# Fitting an antibody to a strand surface and its loops

A lysine stands out on one strand of this target, a long, charged side chain beside a patch of valines. The target is a type I secretion C-terminal target domain-containing protein from Alcaligenaceae, possibly just one domain of it, and the binder is an antibody Fv. Every structure and binding outcome here is predicted, and none is measured.

Target: MLHGGAGSDRLDGGSGNDTLIGGKGNDTLLGGTGSDTFKWELSDQGTIAAPAVDVIKDFSTAKPADGGDILDLKDLLIGEKDGTLTQYLNFQKDGNNTVININTQGQIGQGADQKIVLENVDLTQNGTLDNQAIINDLLQKGKLDVNH

Starting design: VH: EVQLQESGPSLVKPSQTLSLTCSVTGDINEYNQYSWIRKFPGNKLEYMGYIFSDGDAKYHPSLKSRISITRDTSKNQYYLQLNSVTTEDTATYYCASNNGEVWGAGTTVTVSS VL: DIVLTQSPATLSVTPGDSVSLSCRASQSVDDDLHWYQQKSHESPRLLIKYADDLESGIPSRFSGSGSGTDFTLSINSVETEDFGMYFCQQTDELPATFGGGTKLEIK

A model of the two together, with the target as the first chain:
Amino acid sequence: MLHGGAGSDRLDGGSGNDTLIGGKGNDTLLGGTGSDTFKWELSDQGTIAAPAVDVIKDFSTAKPADGGDILDLKDLLIGEKDGTLTQYLNFQKDGNNTVININTQGQIGQGADQKIVLENVDLTQNGTLDNQAIINDLLQKGKLDVNH
Amino acid sequence: EVQLQESGPSLVKPSQTLSLTCSVTGDINEYNQYSWIRKFPGNKLEYMGYIFSDGDAKYHPSLKSRISITRDTSKNQYYLQLNSVTTEDTATYYCASNNGEVWGAGTTVTVSS
Amino acid sequence: DIVLTQSPATLSVTPGDSVSLSCRASQSVDDDLHWYQQKSHESPRLLIKYADDLESGIPSRFSGSGSGTDFTLSINSVETEDFGMYFCQQTDELPATFGGGTKLEIK
């Protein structure tokens, strides 16, 4: 387990199945090889005035059983329950990247307080998938963890 | 690391639109968010708003009716447009990355007849 | 809007003195309070993030403390390069606001 704490950090998991926690601030995260978990804790988010921005440089889209990586948001999303994730999450294509916009209070229409950039990963299938479809795919593959 | 440089007019007449450019060089992929901040005569700072690399922008509520922050990713430029200026908009304008981690040198704009 | 009141407005000191600068918020901003330095003819420079997190490259004589409504920037043994303006900024809610500043000047 790697924990960056506050401030802008760079974390590299290397080999093995790692858990990376960037903490508060703008962090750069590399999982390395293996099935890695990128985790956010409550209070790691910023605010709409100054959202926290974390960049994952090597997110693997394979299933976890095949060495793919996991986004663990279960401690970050306040009051989340089944069927409400589109109130918390918005996925945007940005060139070759995916930007995951997060409002930790389920008010994504007011703006994001946390952003995650997946470099060179397009979860939107070139903009053809809506947010619910992306969420469902990630949940089905075990790549998004939002349950306590 | 990135470098930021503001450019635009130094004098604008009241009721006109102020347009400024922030040019970004260096490791541009290192930063995803850019802000505009201004400093009034008398050393008062005001955060005007930000834009994220995906086009998402947020503005100071008192400016929302007349401000626009936009980008051209092919040129690595970020733009401030402030409509209907008055002499109260006379200030030094800065762009900054990631909420103040890197600042441009600033450009002074006077609004006067 | 959240008002940040900085005091004193001006602080005159001799190099080697230790000083504390105050920032008081009109409502709780938790730890979403940041400190900037601006020297004459320079751009602002981030010193402290989130009340007490020293920015990389800032000398360790700078430190921050506080939470909620009362915040302090401390400079242990002021150096000649430290003279200038100091601003606090909150980012707890829109609009992000700055304090009015404290001028640190040579006695």

H: and L: mark the binder's heavy and light chains, numbered sequentially rather than by an antibody scheme. Unprefixed residues belong to the target. Each variant is compared with its parent, the best design so far.

## 1. Light chain 96

Does L:p.Ala96Phe undermine what the parent does well? Yes, predicted binding falls sharply. L:Ala96, in CDR-L3, has no stable contact with the target, and the variant cannot be placed with confidence. A large ring may crowd the surrounding loops.

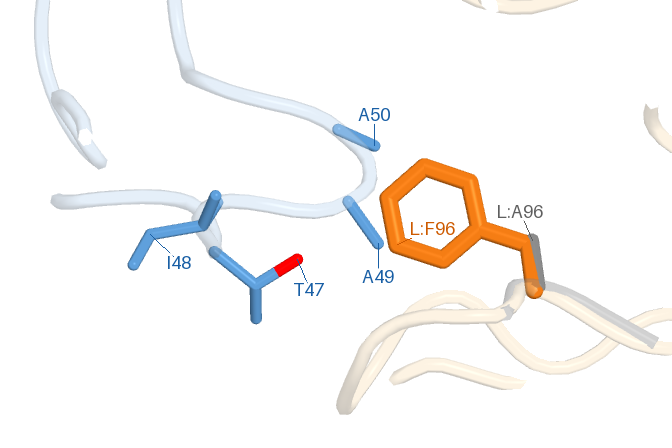
L:p.Ala96Phe is overlaid on the parent's pose near Thr47 to Ala50, with the old side chain gray, the new one orange and target residues blue. Here and below, any dashes link polar atoms that lie close in one sampled model; only those that persist from model to model count as bonds in the text.

## 2. Heavy chain 52 and light chain 94

Does H:p.Phe52Val/L:p.Leu94Trp outperform the parent? No, it is predicted to bind far less well. H:Phe52, in CDR-H2, lies against Val53, Val99, Lys115 and Val117, while L:Leu94 rests on Ala49. No reliable binding mode emerges. Valine may reach too little, or tryptophan may need too much room.

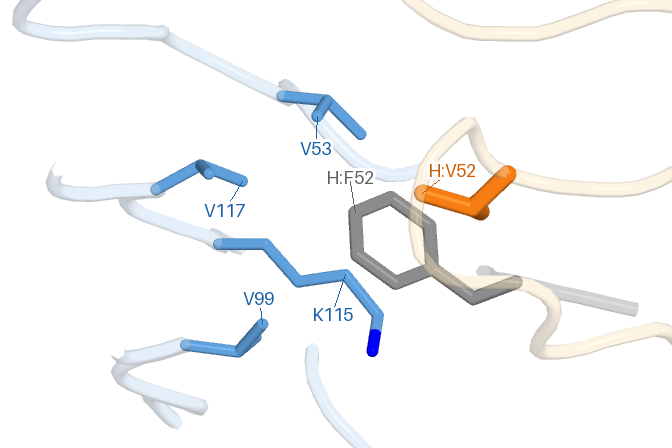
H:p.Phe52Val is shown with Val53, Val99, Lys115 and Val117.

## 3. Heavy chain 52 and 54

Does H:p.Phe52Leu/H:p.Asp54Ser damage the interface? Yes, predicted binding suffers severely. Leucine keeps position 52 hydrophobic, while serine shortens and neutralizes H:Asp54, which touches Gln92 and Val99 and hydrogen-bonds to Asn101. The complex becomes uncertain, and either substitution could be responsible.

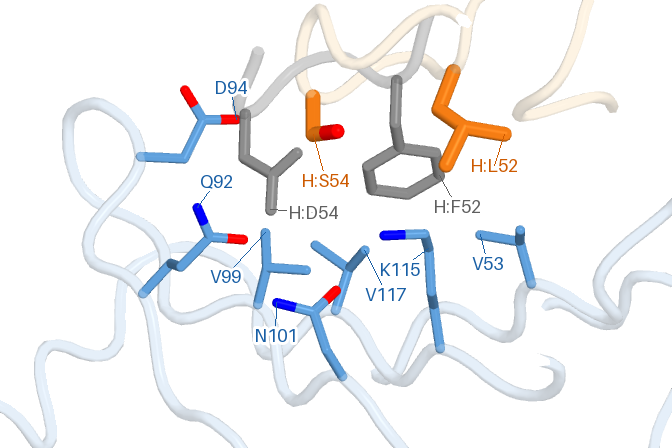
H:p.Phe52Leu/H:p.Asp54Ser is shown with Val53, Gln92, Val99, Asn101 and Lys115.

## 4. Heavy chain 56

Would H:p.Asp56Glu change how the binder holds the target? Yes, it is predicted to bind more weakly. Glutamate keeps this CDR-H2 position's salt bridge to Lys115. Elsewhere, H:Glu30 gains Thr28 and Lys57, and H:Lys58 bonds to the Gln110 backbone. These contacts do not explain the decline, though the longer acid may fit less comfortably.

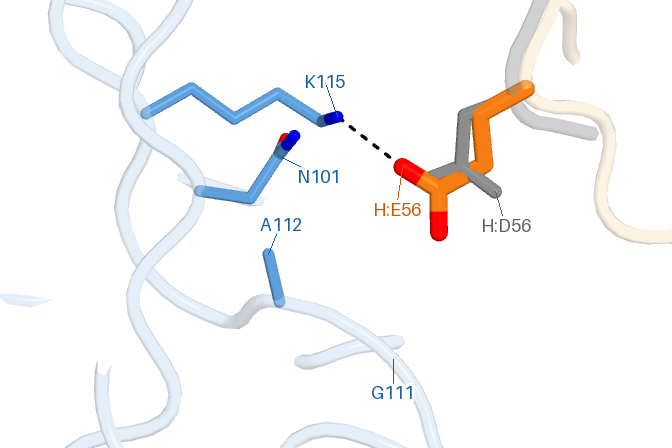
H:p.Asp56Glu is shown with Asn101, Gly111, Ala112 and Lys115.

## 5. Heavy chain 29 and 58

Would one expect H:p.Asn29Lys/H:p.Lys58Leu to bind less well? Yes, much weaker binding is predicted. In the parent, H:Asn29 in CDR-H1 grazes Glu119, and H:Lys58 leans on Ile48. Lysine near an acid and leucine near an isoleucine both sound sensible, yet the pair yields no dependable pose.

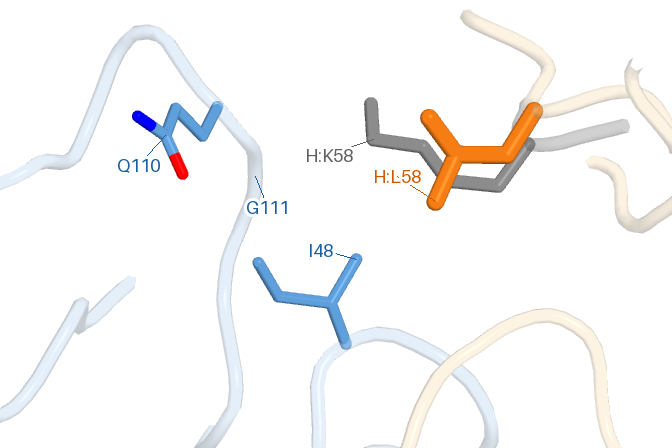
H:p.Lys58Leu is overlaid on the parent's pose near Ile48, Gln110 and Gly111.

## 6. Heavy chain 56 and light chain 31

Is H:p.Asp56Glu/L:p.Asp31Trp an improvement? No, it is a large predicted step backward. Tryptophan cannot reproduce the salt bridge from L:Asp31, in CDR-L1, to Lys24, and the binder's placement becomes doubtful. The glutamate alone costs less, which suggests that the tryptophan adds harm.

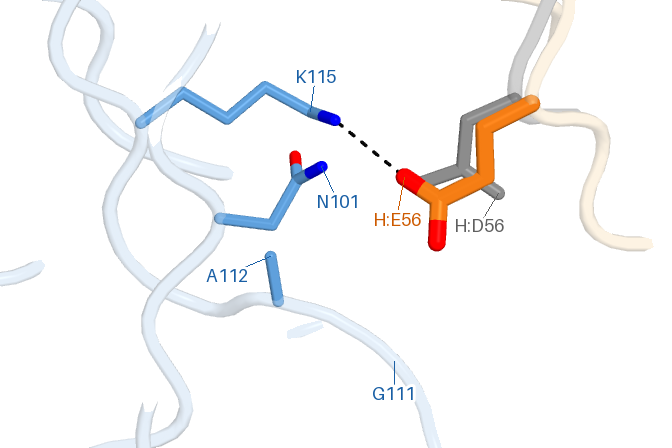
H:p.Asp56Glu is shown beside Asn101, Gly111, Ala112 and Lys115.

## 7. Heavy chain 32 and 52

Does H:p.Asn32Tyr/H:p.Phe52Tyr undermine the parent's hold? Yes, and badly, according to the prediction. H:Asn32 only skims Val53, Val55 and Val117, next to the surface H:Phe52 covers. No convincing complex forms, perhaps because the added bulk or hydroxyl groups suit these valines poorly.

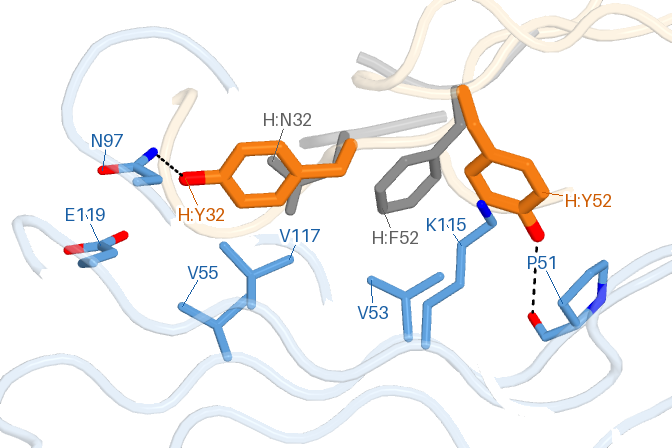
H:p.Asn32Tyr/H:p.Phe52Tyr is shown with Pro51, Val53, Val55, Lys115 and Val117.

## 8. Heavy chain 54 and 101

Does H:p.Asp54Tyr/H:p.Glu101Asp outperform the parent? No, its predicted binding is far poorer. H:Tyr54 meets Asp94 and Val99 but gives up Gln92 and the Asn101 hydrogen bond. In CDR-H3, the shorter H:Asp101 no longer bonds to Ser8.

H:Phe52 also loses Val99 and Val117, and H:Ser53 its bond to Asp94. New H:Tyr31 contacts with Val55, Asn97 and Val117 apparently fail to compensate.

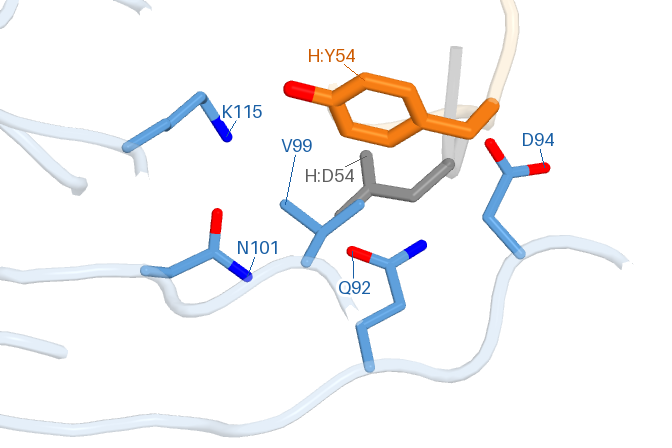
H:p.Asp54Tyr is shown with Gln92, Asp94, Val99, Asn101 and Lys115.

## 9. Light chain 49

Does L:p.Lys49Tyr damage the interface? Yes, predicted binding suffers greatly. L:Lys49 is a framework residue, yet it hydrogen-bonds to Ser8. Tyrosine leaves the docking unresolved, possibly because a rigid ring cannot follow the flexible lysine's path.

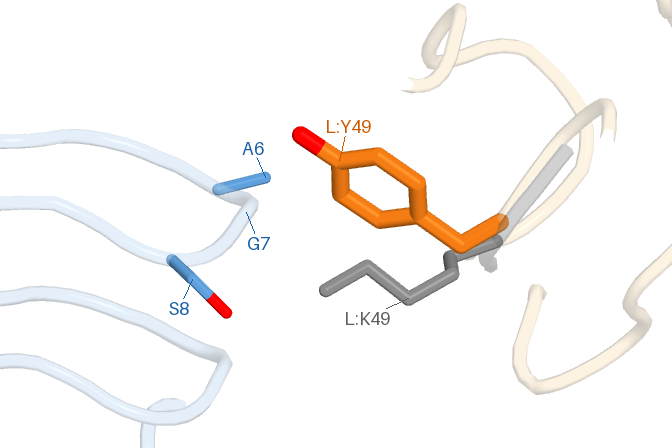
L:p.Lys49Tyr is overlaid on the parent's pose near Ala6, Gly7 and Ser8.

## 10. Heavy chain 32 and light chain 94

Would H:p.Asn32Arg/L:p.Leu94Ile make the binder behave differently? Yes, it is predicted to bind far more weakly. Arginine brings bulk and charge toward the valines that H:Asn32 skims, while isoleucine reshapes the CDR-L3 side chain facing Ala49. No trustworthy pose results, and the two effects cannot be separated.

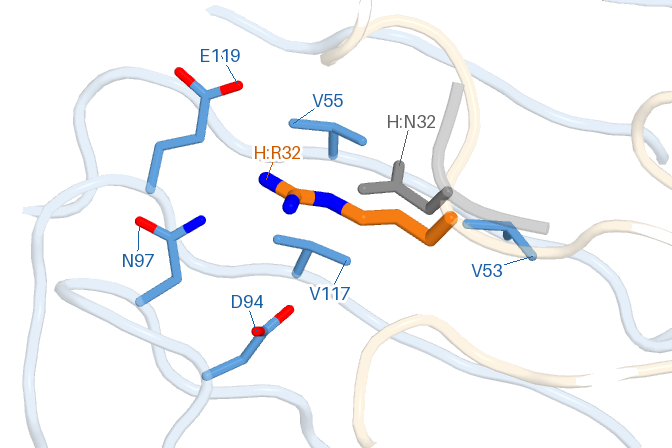
H:p.Asn32Arg is overlaid on the parent's pose near Val53, Val55, Asp94, Val117 and Glu119.

## 11. Heavy chain 58 and light chain 53

Should we anticipate weaker binding from H:p.Lys58Asn/L:p.Asp53Thr? Yes, a decline is predicted. The shorter H:Asn58 hardly reaches Ile48. In CDR-L2, L:Thr53 keeps Ala6 but loses the aspartate's bond to the Gly7 backbone, and the bond from H:Asp54 to Asn101 also goes. These losses may outweigh new contacts from H:Glu30 to Thr28 and Lys57, and from L:Tyr50 to Gly25.

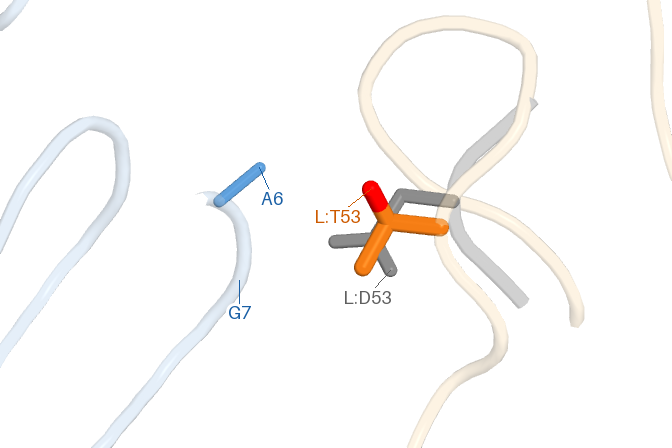
L:p.Asp53Thr is shown with Ala6 and Gly7.

## 12. Heavy chain 32 and light chain 30

Is H:p.Asn32Ala/L:p.Asp30Glu an improvement? No, it is predicted to be on par, so the parent stays. Alanine gives up the asparagine's faint valine contacts, and neither acid at L:30 engages the target steadily.

H:Tyr31 gains Val55, Asn97 and Val117, while H:Phe52 loses Val117 and the bonds to Asp94 and Asn101 disappear. The exchange seems to balance.

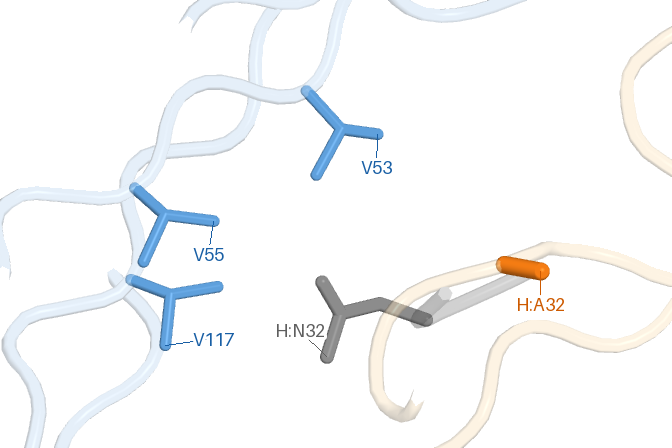
H:p.Asn32Ala is shown with Val53, Val55 and Val117.

## 13. Heavy chain 50

Does H:p.Tyr50Val undermine what the parent does well? Yes, the predicted loss is large. H:Tyr50, in CDR-H2, hydrogen-bonds to the Ile48 backbone and lies against Pro51. Valine has neither the hydroxyl nor the broad ring, which probably explains why the binder finds no settled position.

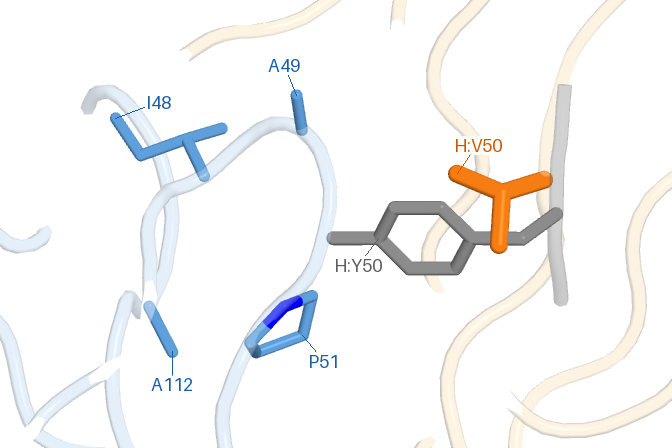
H:p.Tyr50Val is overlaid on the parent's pose near Ile48, Ala49, Pro51 and Ala112.

## 14. Light chain 32 and 92

Does L:p.Asp32Asn/L:p.Asp92Arg outperform the parent? Yes, it is predicted to bind better and becomes the new parent. L:Asn32 trades a salt bridge with Lys24 for glancing contact with Lys24 and Thr47. L:Arg92 only brushes Thr47, as the aspartate did, and H:Glu30 picks up Thr28 and Lys57.

These contacts leave the gain unexplained, since the same H:Glu30 contacts appear in weaker variants. Reducing the negative charge on these acidic loops may help, but neither substitution is tested alone.

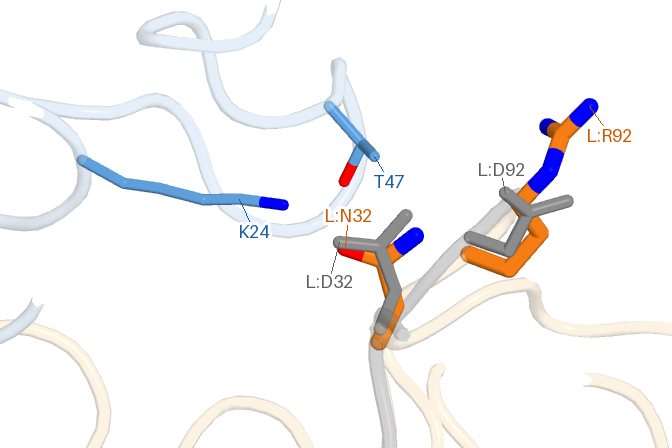
L:p.Asp32Asn/L:p.Asp92Arg is shown with Lys24 and Thr47.

## 15. Heavy chain 52

Does H:p.Phe52Tyr damage the interface? Yes, predicted binding suffers heavily. Tyrosine keeps Val53 and Lys115, touches Pro51 and bonds to its backbone, but leaves Val99 and Val117. Satisfying the hydroxyl may draw the ring away from the valines, with nothing to take its place.

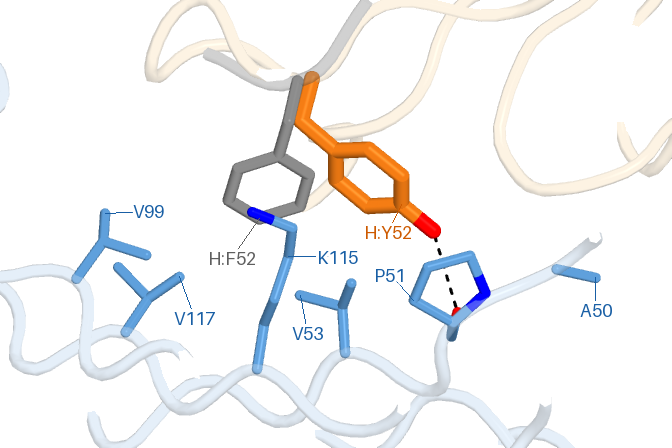
H:p.Phe52Tyr is shown with Ala50, Pro51, Val53, Val99, Lys115 and Val117.

## 16. Heavy chain 53

Would H:p.Ser53Phe change how well the binder holds on? Yes, it is predicted to bind more strongly and is carried forward. The serine's hydrogen bond to Asp94 gives way to a ring against Val99 and Val117. H:Tyr31 gains Val55, Asn97 and Val117, while H:Glu30 lets go of Arg10, Thr28 and Lys57. Covering the hydrophobic patch seems worth more than the polar contacts surrendered.

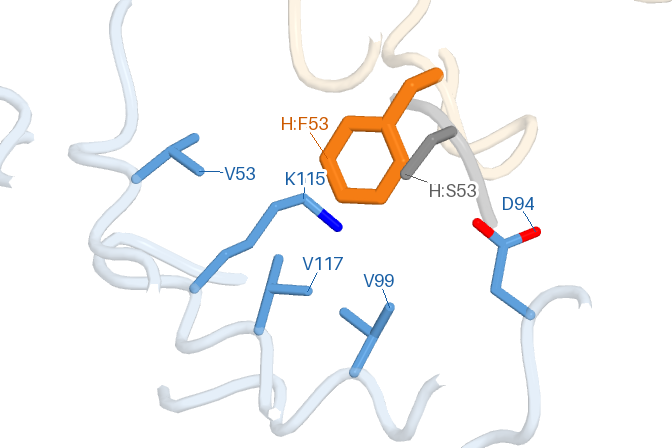
H:p.Ser53Phe is shown with Val53, Asp94, Val99, Lys115 and Val117.

## 17. Heavy chain 29 and 52

Would one expect H:p.Asn29Asp/H:p.Phe52Met to bind less well? No, better binding is predicted, and both substitutions stay. Neither residue at H:29 holds a steady contact. H:Met52 keeps the phenylalanine's contacts with Pro51 and Lys115 but releases Val53, while H:Phe53 extends onto Val53 and Lys115.

With a ring now next door, flexible methionine may give that ring room to settle, although the aspartate could also contribute.

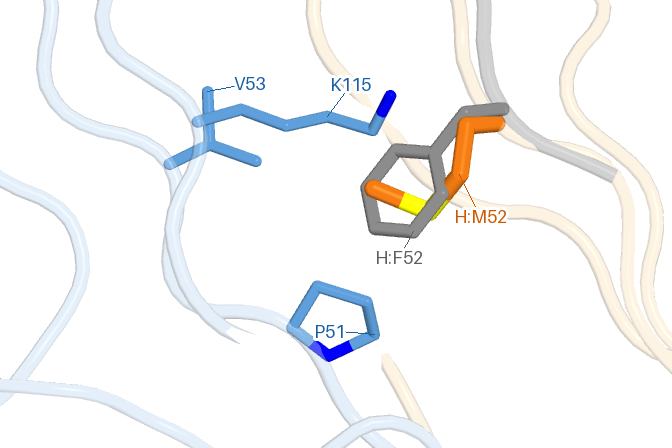
H:p.Phe52Met is shown with Pro51, Val53 and Lys115.

## The resulting design

Variant 17 is the best overall, carrying H:p.Asn29Asp/H:p.Phe52Met/H:p.Ser53Phe/L:p.Asp32Asn/L:p.Asp92Arg. It is predicted to bind far better than the starting design, with a confidently modelled interface.

Final design: VH: EVQLQESGPSLVKPSQTLSLTCSVTGDIDEYNQYSWIRKFPGNKLEYMGYIMFDGDAKYHPSLKSRISITRDTSKNQYYLQLNSVTTEDTATYYCASNNGEVWGAGTTVTVSS VL: DIVLTQSPATLSVTPGDSVSLSCRASQSVDDNLHWYQQKSHESPRLLIKYADDLESGIPSRFSGSGSGTDFTLSINSVETEDFGMYFCQQTRELPATFGGGTKLEIK

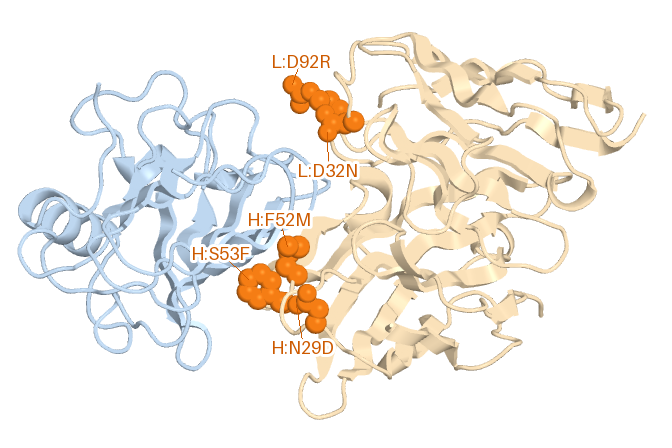
The final complex shows the target in pale blue, the binder in pale orange and side chains that differ from the start as orange spheres.

## What this target wants

The predictions favor hydrophobic cover over Val53, Val99 and Val117, supplied by phenylalanine at H:53. Methionine at H:52 suits that arrangement, lying against Pro51 and Lys115. H:Tyr31 extends the cover to Val55 and hydrogen-bonds to Asn97 and Glu119.

Around this patch they favor short acids: H:Asp54 and H:Asp56 pair with Lys115, and L:Asp31 with Lys24. The loop from Thr47 to Pro51 is held by the ring and hydroxyl of H:Tyr50, supported by H:Asn99, L:Thr91 and L:Leu94. Asparagine at L:32 and arginine at L:92 are favored as a pair.

The predictions argue against tyrosine at H:52, glutamate at H:56, valine at H:50, tyrosine at L:49 and phenylalanine at L:96. Large residues at H:32 and replacements at H:54, H:58, L:31 and L:94 also fare poorly, though only paired substitutions test them. An added hydrogen bond or a preserved salt bridge does not by itself ensure better predicted binding, so judge each substitution by what happens to its neighbors too.